Engineer: The target is an MmcQ/YjbR family DNA-binding protein from Bacillota, and the site spans several strands and loops.

Its sequence is: MTESKTAGSMTRRELIEYCLTYPDAYEDYPFDERADVPGAWTVMRHGLNQKSFAFVYERDGLCVNLKCEPEQADFFRKVYAGVTPAYHMNKQHWNTVHLNSDVPWDELRDMIEHSYRLTMPKRGQ

The starting 70-residue minibinder is: DRRIEALEAILRSPGRNPRSQLEQLRAREEEFGADAMDIIDNIYPDFPGPNPYLIAFIRALIRRAREEEQ

Modelled complex:
């Protein structure tokens, strides 16, 4: 289905599965003993360099933290109510996107892709 | 295990100051893998009061170290 839909209709598992479609991506649980612990954080990583490109968790709804250049991160926070500085992370480079918000799926997808590319190994890894 | 003792001491630090905890972890960075250092590098050090994700992460590092001893 290629219809436009809001980020708010996406489930946690669907978001994680989307992130897993990126090459060399895997899910990790560095903060929790088990994936099924309430409040667990899923960290989406590149296999080759172990860097995180998305942090998926639930706090008053489904959230994802994504990396972005500081100027563009600031821009998204001004445009979308559903984009806030990433809690407990480097706020200059990380935003929280709230999936039950004004952020369209198309924009979220672009943000995820951008974060994935920013965290890739450079020049052949 | 000196690593476990160090990590437990970091957890017991007065006030559980995130900046101090992160500084102590970074002082031992060669004891951790790339996946652990990625997390350590991304946590915001100036968060007011204790950082529950850093605390949970330090506990996860202790669990990993104990499992390696077995």
């Amino acid at each position: 289905m290629t219809e436009s839909k809001t980020a708010g209709s996406m489930t946690r598992r669907e978001l994680i599965e989307y992130c897993l479609t990126y090459p060399d991506a895997y899910e990790d649980y560095p903060f929790d003993e088990r994936a099924d612990v309430p409040g667990a954080w899923t960290v989406m990583r590149h296999g080759l360099n172990q860097k995180s490109f998305a942090f998926v968790y639930e706090r008053d709804g489904l959230c994802v933290n994504l990396k972005c250049e500081p100027e563009q991160a600031d821009f998204f926070r001004k445009v979308y109510a559903g984009v806030t500085p990433a809690y407990h992370m480097n706020k200059q480079h990380w935003n929280t996107v709230h999936l039950n918000s004004d952020v369209p799926w198309d924009e979220l997808r672009d943000m995820i892709e951008h974060s994935y590319r920013l965290t890739m190994p450079k020049r052949g890894q | 295990d000196r690593r476990i003792e160090a990590l437990e001491a970091i957890l017991r630090s007065p006030g559980r100051n995130p900046r101090s905890q992160l500084e102590q972890l970074r002082a031992r960075e060669e004891e951790f893998g790339a996946d652990a250092m990625d997390i350590i590098d991304n946590i915001y050090p100036d968060f007011p009061g204790p950082n529950p994700y850093l605390i949970a992460f330090i506990r996860a590092l202790i669990r990993r170290a104990r499992e390696e001893e077995q």

Analyst: Every structure and outcome here is computed, with each substitution's effect inferred from a predicted interface rather than measured.

Engineer: Does glutamate in place of the binder's Phe47 strengthen predicted binding?

Analyst: Yes, it does. In a binder loop, phenylalanine rests against the target's His88, whereas glutamate only grazes Tyr87 and His88. The benefit may be indirect: neighboring binder Asp46 now packs against His88, hydrogen-bonds to its backbone and forms a salt bridge with target Lys91. This becomes the running best.

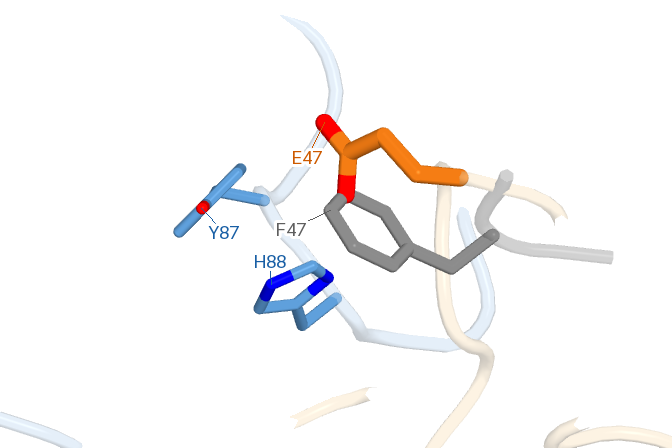
Glutamate (orange) in place of Phe47 (gray, old binder overlaid on the new pose), with target Tyr87 and His88 (blue). In every panel, a dashed line is a polar contact in that particular model; the text counts only contacts that most of the models share.

Engineer: Compare leucine in place of Tyr44 with the running best: which is predicted to bind more tightly?

Analyst: The running best. Leucine keeps this loop position's backbone hydrogen bond to target His88 and its contact with Asn90, but loses Met89, and binder Asp46 lets go of His88. Leucine may be too short to lie along that target loop.

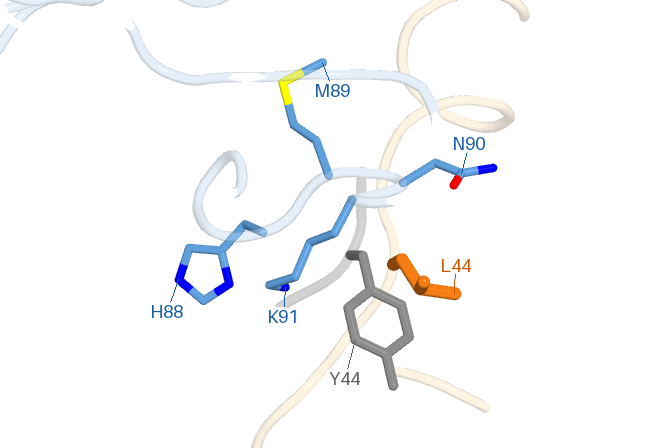
Leucine in place of Tyr44, with target His88, Met89, Asn90 and Lys91.

Engineer: I'm worried tryptophan in place of Ile39 might wreck binding. Should I be?

Analyst: Yes, binding is predicted to worsen sharply. From the binder's third helix, isoleucine nestles against target Pro30, Phe31, Arg45 and Phe55. The tryptophan variant cannot be placed reliably, perhaps because its double ring overfills that space.

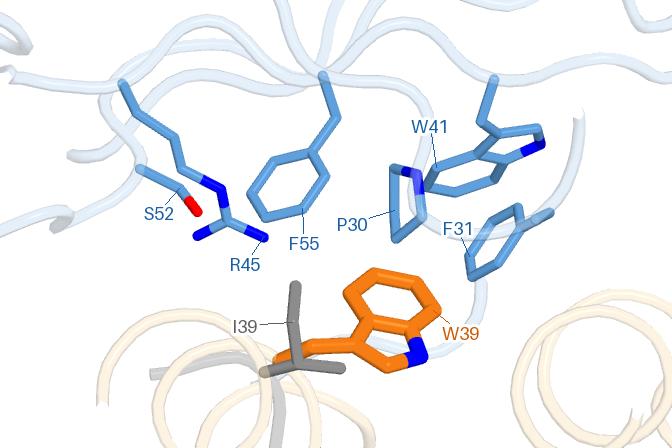
Tryptophan in place of Ile39, with target Pro30, Phe31, Arg45 and Phe55.

Engineer: Does aspartate in place of Asn42 help or hurt?

Analyst: It hurts predicted binding badly. Asn42, also on the third helix, pairs backbones with target Asn90 and both touches and hydrogen-bonds to Trp94. Aspartate yields no dependable arrangement; the shapes are similar, so the added charge is a plausible cause.

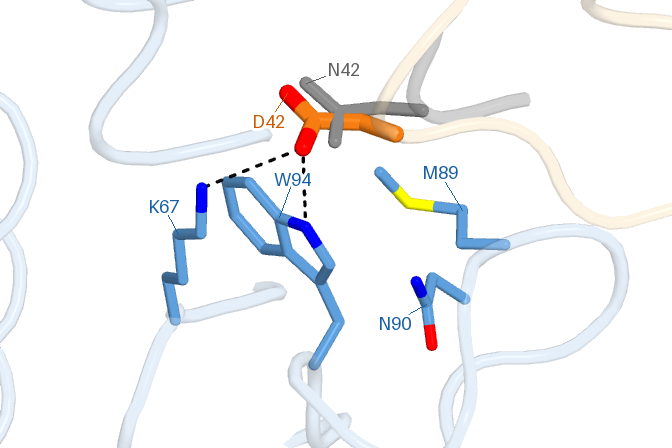
Aspartate in place of Asn42, with target Lys67, Met89, Asn90 and Trp94.

Engineer: Does leucine in place of Tyr53 strengthen modelled binding?

Analyst: Yes, and it joins the running best. On the fourth helix, both side chains sit against target Phe31, Trp41 and His88, and binder Asp46 loses its packing with His88. Leucine is chemically suited to this aromatic patch, but the contacts don't explain its advantage.

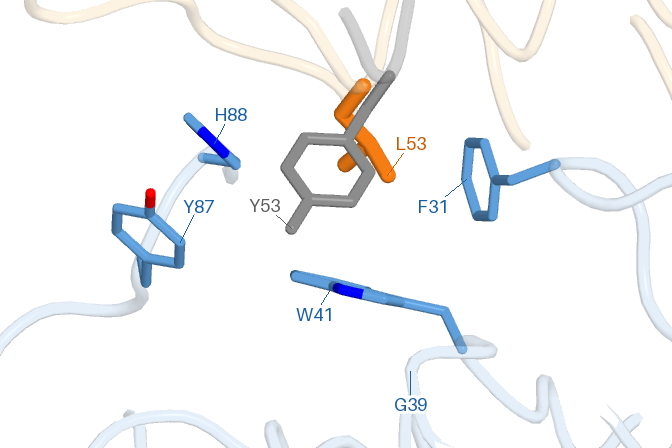
Leucine in place of Tyr53, with target Phe31, Trp41 and His88.

Engineer: Which is expected to bind more tightly, asparagine in place of Phe57 or the running best?

Analyst: The running best, by far. Phe57, a helical turn beyond Leu53, leans on target Phe31. With asparagine, the binder's placement becomes uncertain. A small polar amide probably cannot replace that hydrophobic contact.

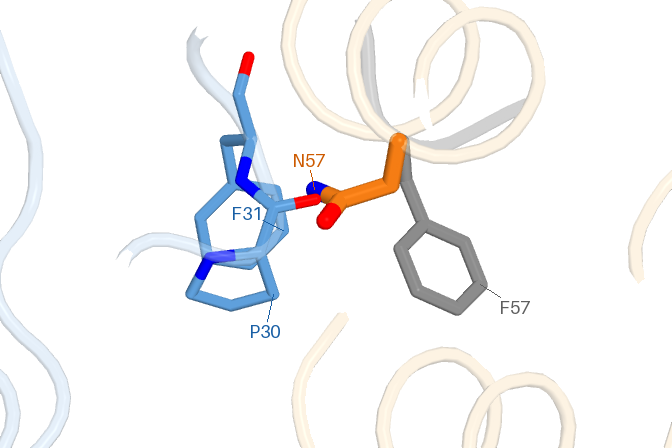
Asparagine in place of Phe57, overlaid on the earlier design's pose, with target Pro30 and Phe31.

Engineer: Should I worry about glycine in place of Asn42?

Analyst: Yes, binding is predicted to weaken. The hydrogen bonds to target Asn90 and Trp94 disappear, and glycine merely brushes His88, Met89 and Asn90. Together with the aspartate round, this suggests that the neutral amide matters.

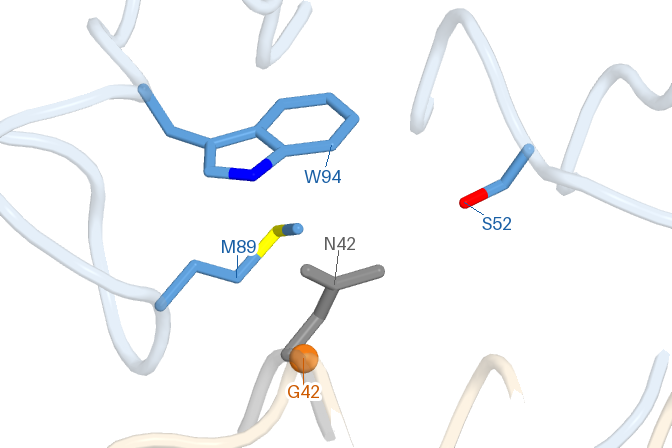
Glycine in place of Asn42, with target Ser52, Met89 and Trp94.

Engineer: Does glutamate in place of Tyr44 help or hurt?

Analyst: It helps predicted binding greatly and is carried forward. Glutamate preserves tyrosine's contacts with target His88, Met89 and Asn90, then adds packing against Lys91 and a hydrogen bond to its backbone. Binder Glu47 now engages His88, although Asp46 loses its salt bridge to Lys91. Length with a polar tip may supply what leucine lacks here.

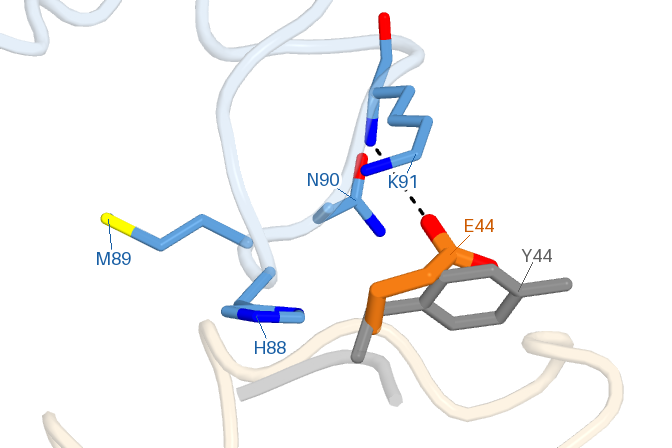
Glutamate in place of Tyr44, with target His88, Met89, Asn90 and Lys91.

Engineer: Does tryptophan in place of Leu53 strengthen predicted binding?

Analyst: No, it weakens it. Tryptophan keeps leucine's partners and also reaches target Phe55, Tyr57, Tyr87 and Met89. Those added contacts don't explain the decline, though accommodating the bulk may carry a cost.

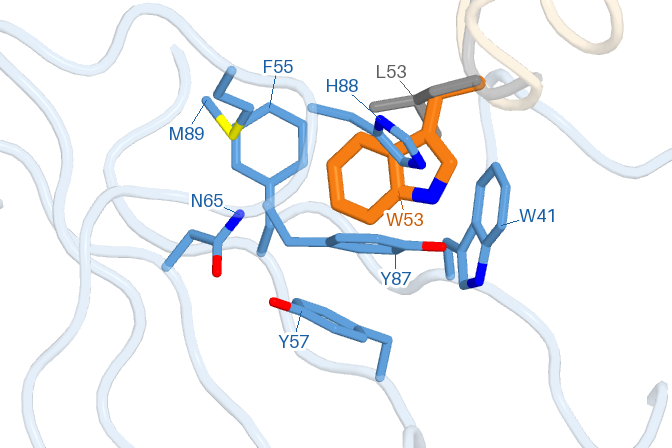
Tryptophan in place of Leu53, with target Trp41, Phe55, Tyr57, Tyr87, His88 and Met89.

Engineer: Compare aspartate in place of Leu53 with the running best: which has tighter modelled binding?

Analyst: The running best, by a wide margin. Aspartate hydrogen-bonds to target Trp41 and His88 but gives up packing against Phe31 and Trp41. Binder Glu47 also loses His88. The new bonds probably cannot repay the cost of putting a charge on an aromatic surface.

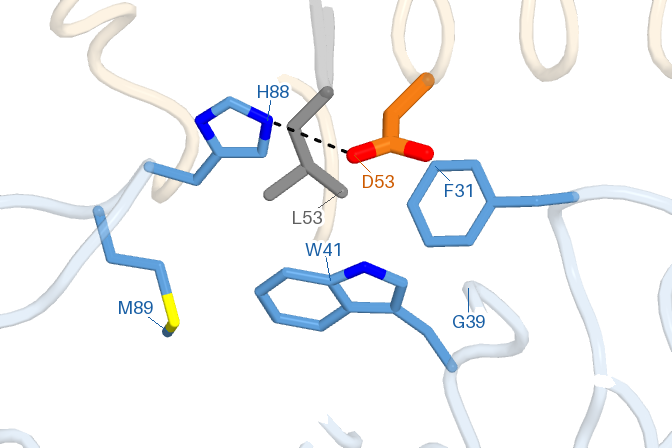
Aspartate in place of Leu53, with target Phe31, Trp41 and His88.

Engineer: Is glutamine in place of Asp38 cause for worry?

Analyst: Yes, predicted binding is much weaker. On the third helix, Asp38 forms a salt bridge with target Arg45 and hydrogen-bonds to Ser52's side chain and backbone. Glutamine only rests against Gln50 and Lys51. Binder Asp35 picks up a salt bridge to Arg45, apparently too little to replace that network.

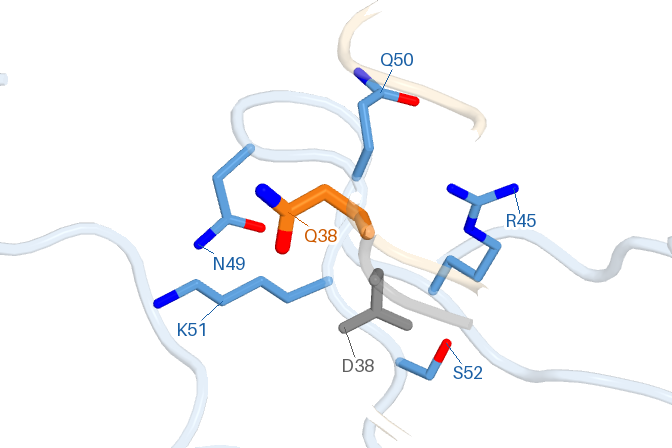
Glutamine in place of Asp38, with target Arg45, Gln50, Lys51 and Ser52.

Engineer: Does asparagine in place of Glu47 help or hurt?

Analyst: It is predicted to hurt. In the running best, Glu47 touches and hydrogen-bonds to target His88 and forms a salt bridge with Lys91. Asparagine makes no lasting contact, likely because it is shorter and uncharged. Binder Asp46 regains its bridge to Lys91 without rescuing the variant.

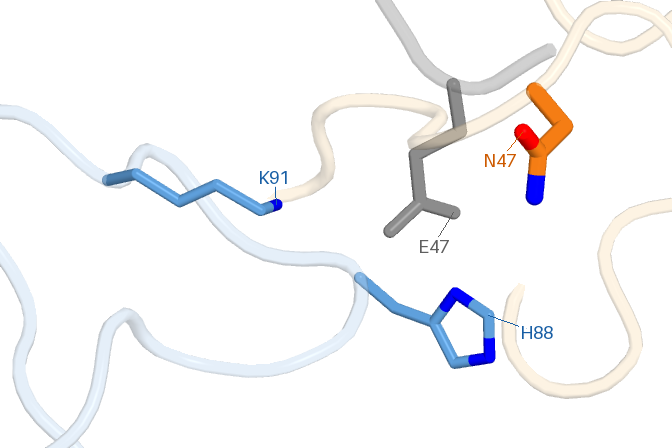
Asparagine in place of Glu47, with target His88 and Lys91.

Engineer: Does histidine in place of Arg63 strengthen computed binding?

Analyst: No, it stays about the same, so arginine remains. Late in the fourth helix, Arg63 lies against target Glu33 and hydrogen-bonds to Asp32's backbone. Histidine keeps the packing and bonds to Glu33's backbone instead, seemingly an even trade.

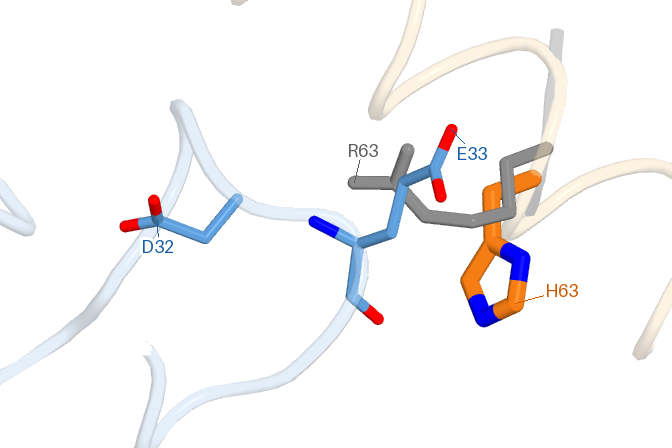
Histidine in place of Arg63, with target Asp32 and Glu33.

Engineer: Which is predicted to bind more tightly, tryptophan in place of Ala56 or the running best?

Analyst: Neither; they look equivalent, and alanine stays. From the fourth helix it scarcely reaches target Phe31, while tryptophan contacts Phe31, Asp32 and Trp41 and hydrogen-bonds to Phe31's backbone. The contacts leave the lack of gain unexplained.

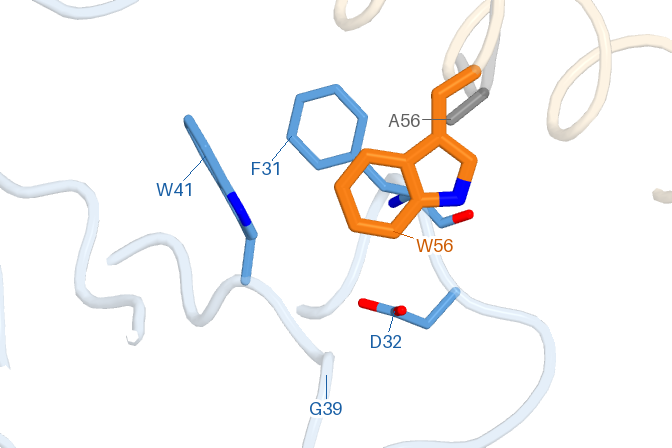
Tryptophan in place of Ala56, with target Phe31, Asp32 and Trp41.

Engineer: I'm worried about lysine in place of Arg63. Should I be?

Analyst: No, it seems to leave predicted binding alone, and it isn't adopted. Lysine still touches target Glu33 and exchanges the hydrogen bond to Asp32 for a salt bridge with Glu33, which may be worth about as much.

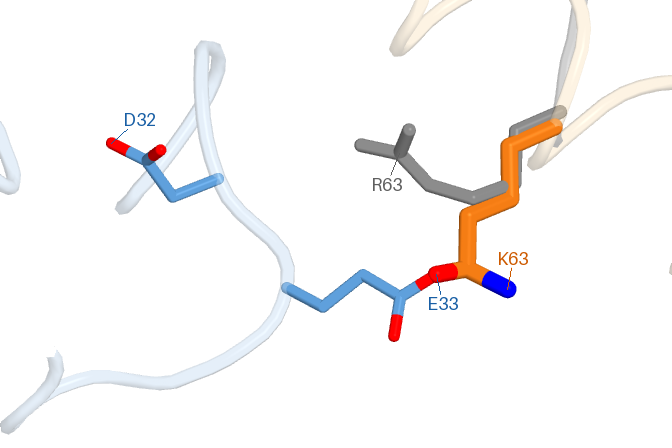
Lysine in place of Arg63, with target Asp32 and Glu33.

Engineer: Does tyrosine in place of Arg63 help or hurt?

Analyst: Neither, by prediction, so the running best stands. Tyrosine lies against target Glu33 and Arg34, while binder Arg64 takes over the bond to Asp32's backbone. Positive charge appears optional at position 63.

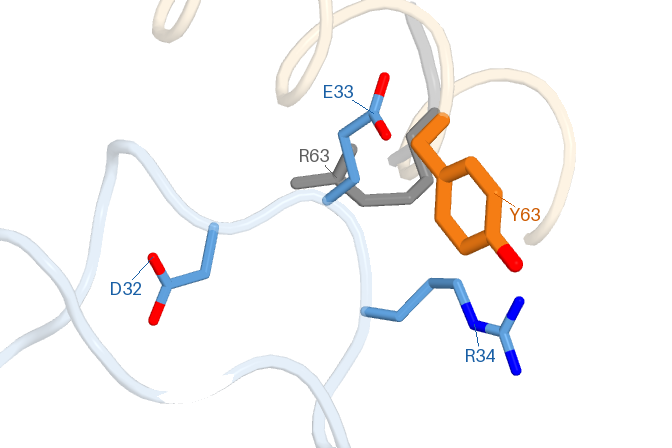
Tyrosine in place of Arg63, with target Asp32, Glu33 and Arg34.

Engineer: Which design ranks highest overall?

Analyst: The one combining Glu44, Glu47 and Leu53, with a confidently modelled interface and far better predicted binding than the start.

Its sequence is: DRRIEALEAILRSPGRNPRSQLEQLRAREEEFGADAMDIIDNIEPDEPGPNPLLIAFIRALIRRAREEEQ

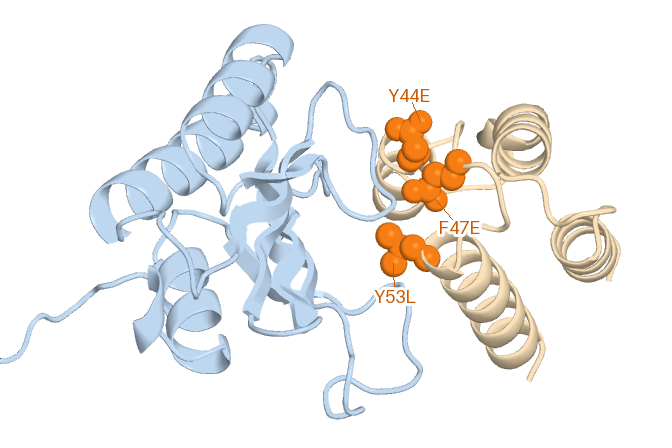
The whole final complex, with the target pale blue, the binder pale orange and side chains that differ from the start as orange spheres.

Engineer: What does this target want from a binder?

Analyst: On the binder's third helix, the predictions favor aspartate at 38 for target Arg45 and Ser52, a compact hydrophobic isoleucine at 39 for Pro30, Phe31 and Phe55, and neutral asparagine at 42 for Asn90 and Trp94. In the binder's loop, they favor long, acidic glutamates at 44 and 47, facing the target's His88 to Lys91 stretch. On the fourth helix, they favor hydrophobic Leu53 and Phe57 against the aromatic patch around target Phe31, while binder positions 56 and 63 tolerate the substitutions tried.

They argue against tryptophan at 39 or 53, aspartate at 42 or 53, glycine at 42, leucine at 44, and neutral amides at 38, 47 or 57. Extra contacts alone do not ensure better predicted binding.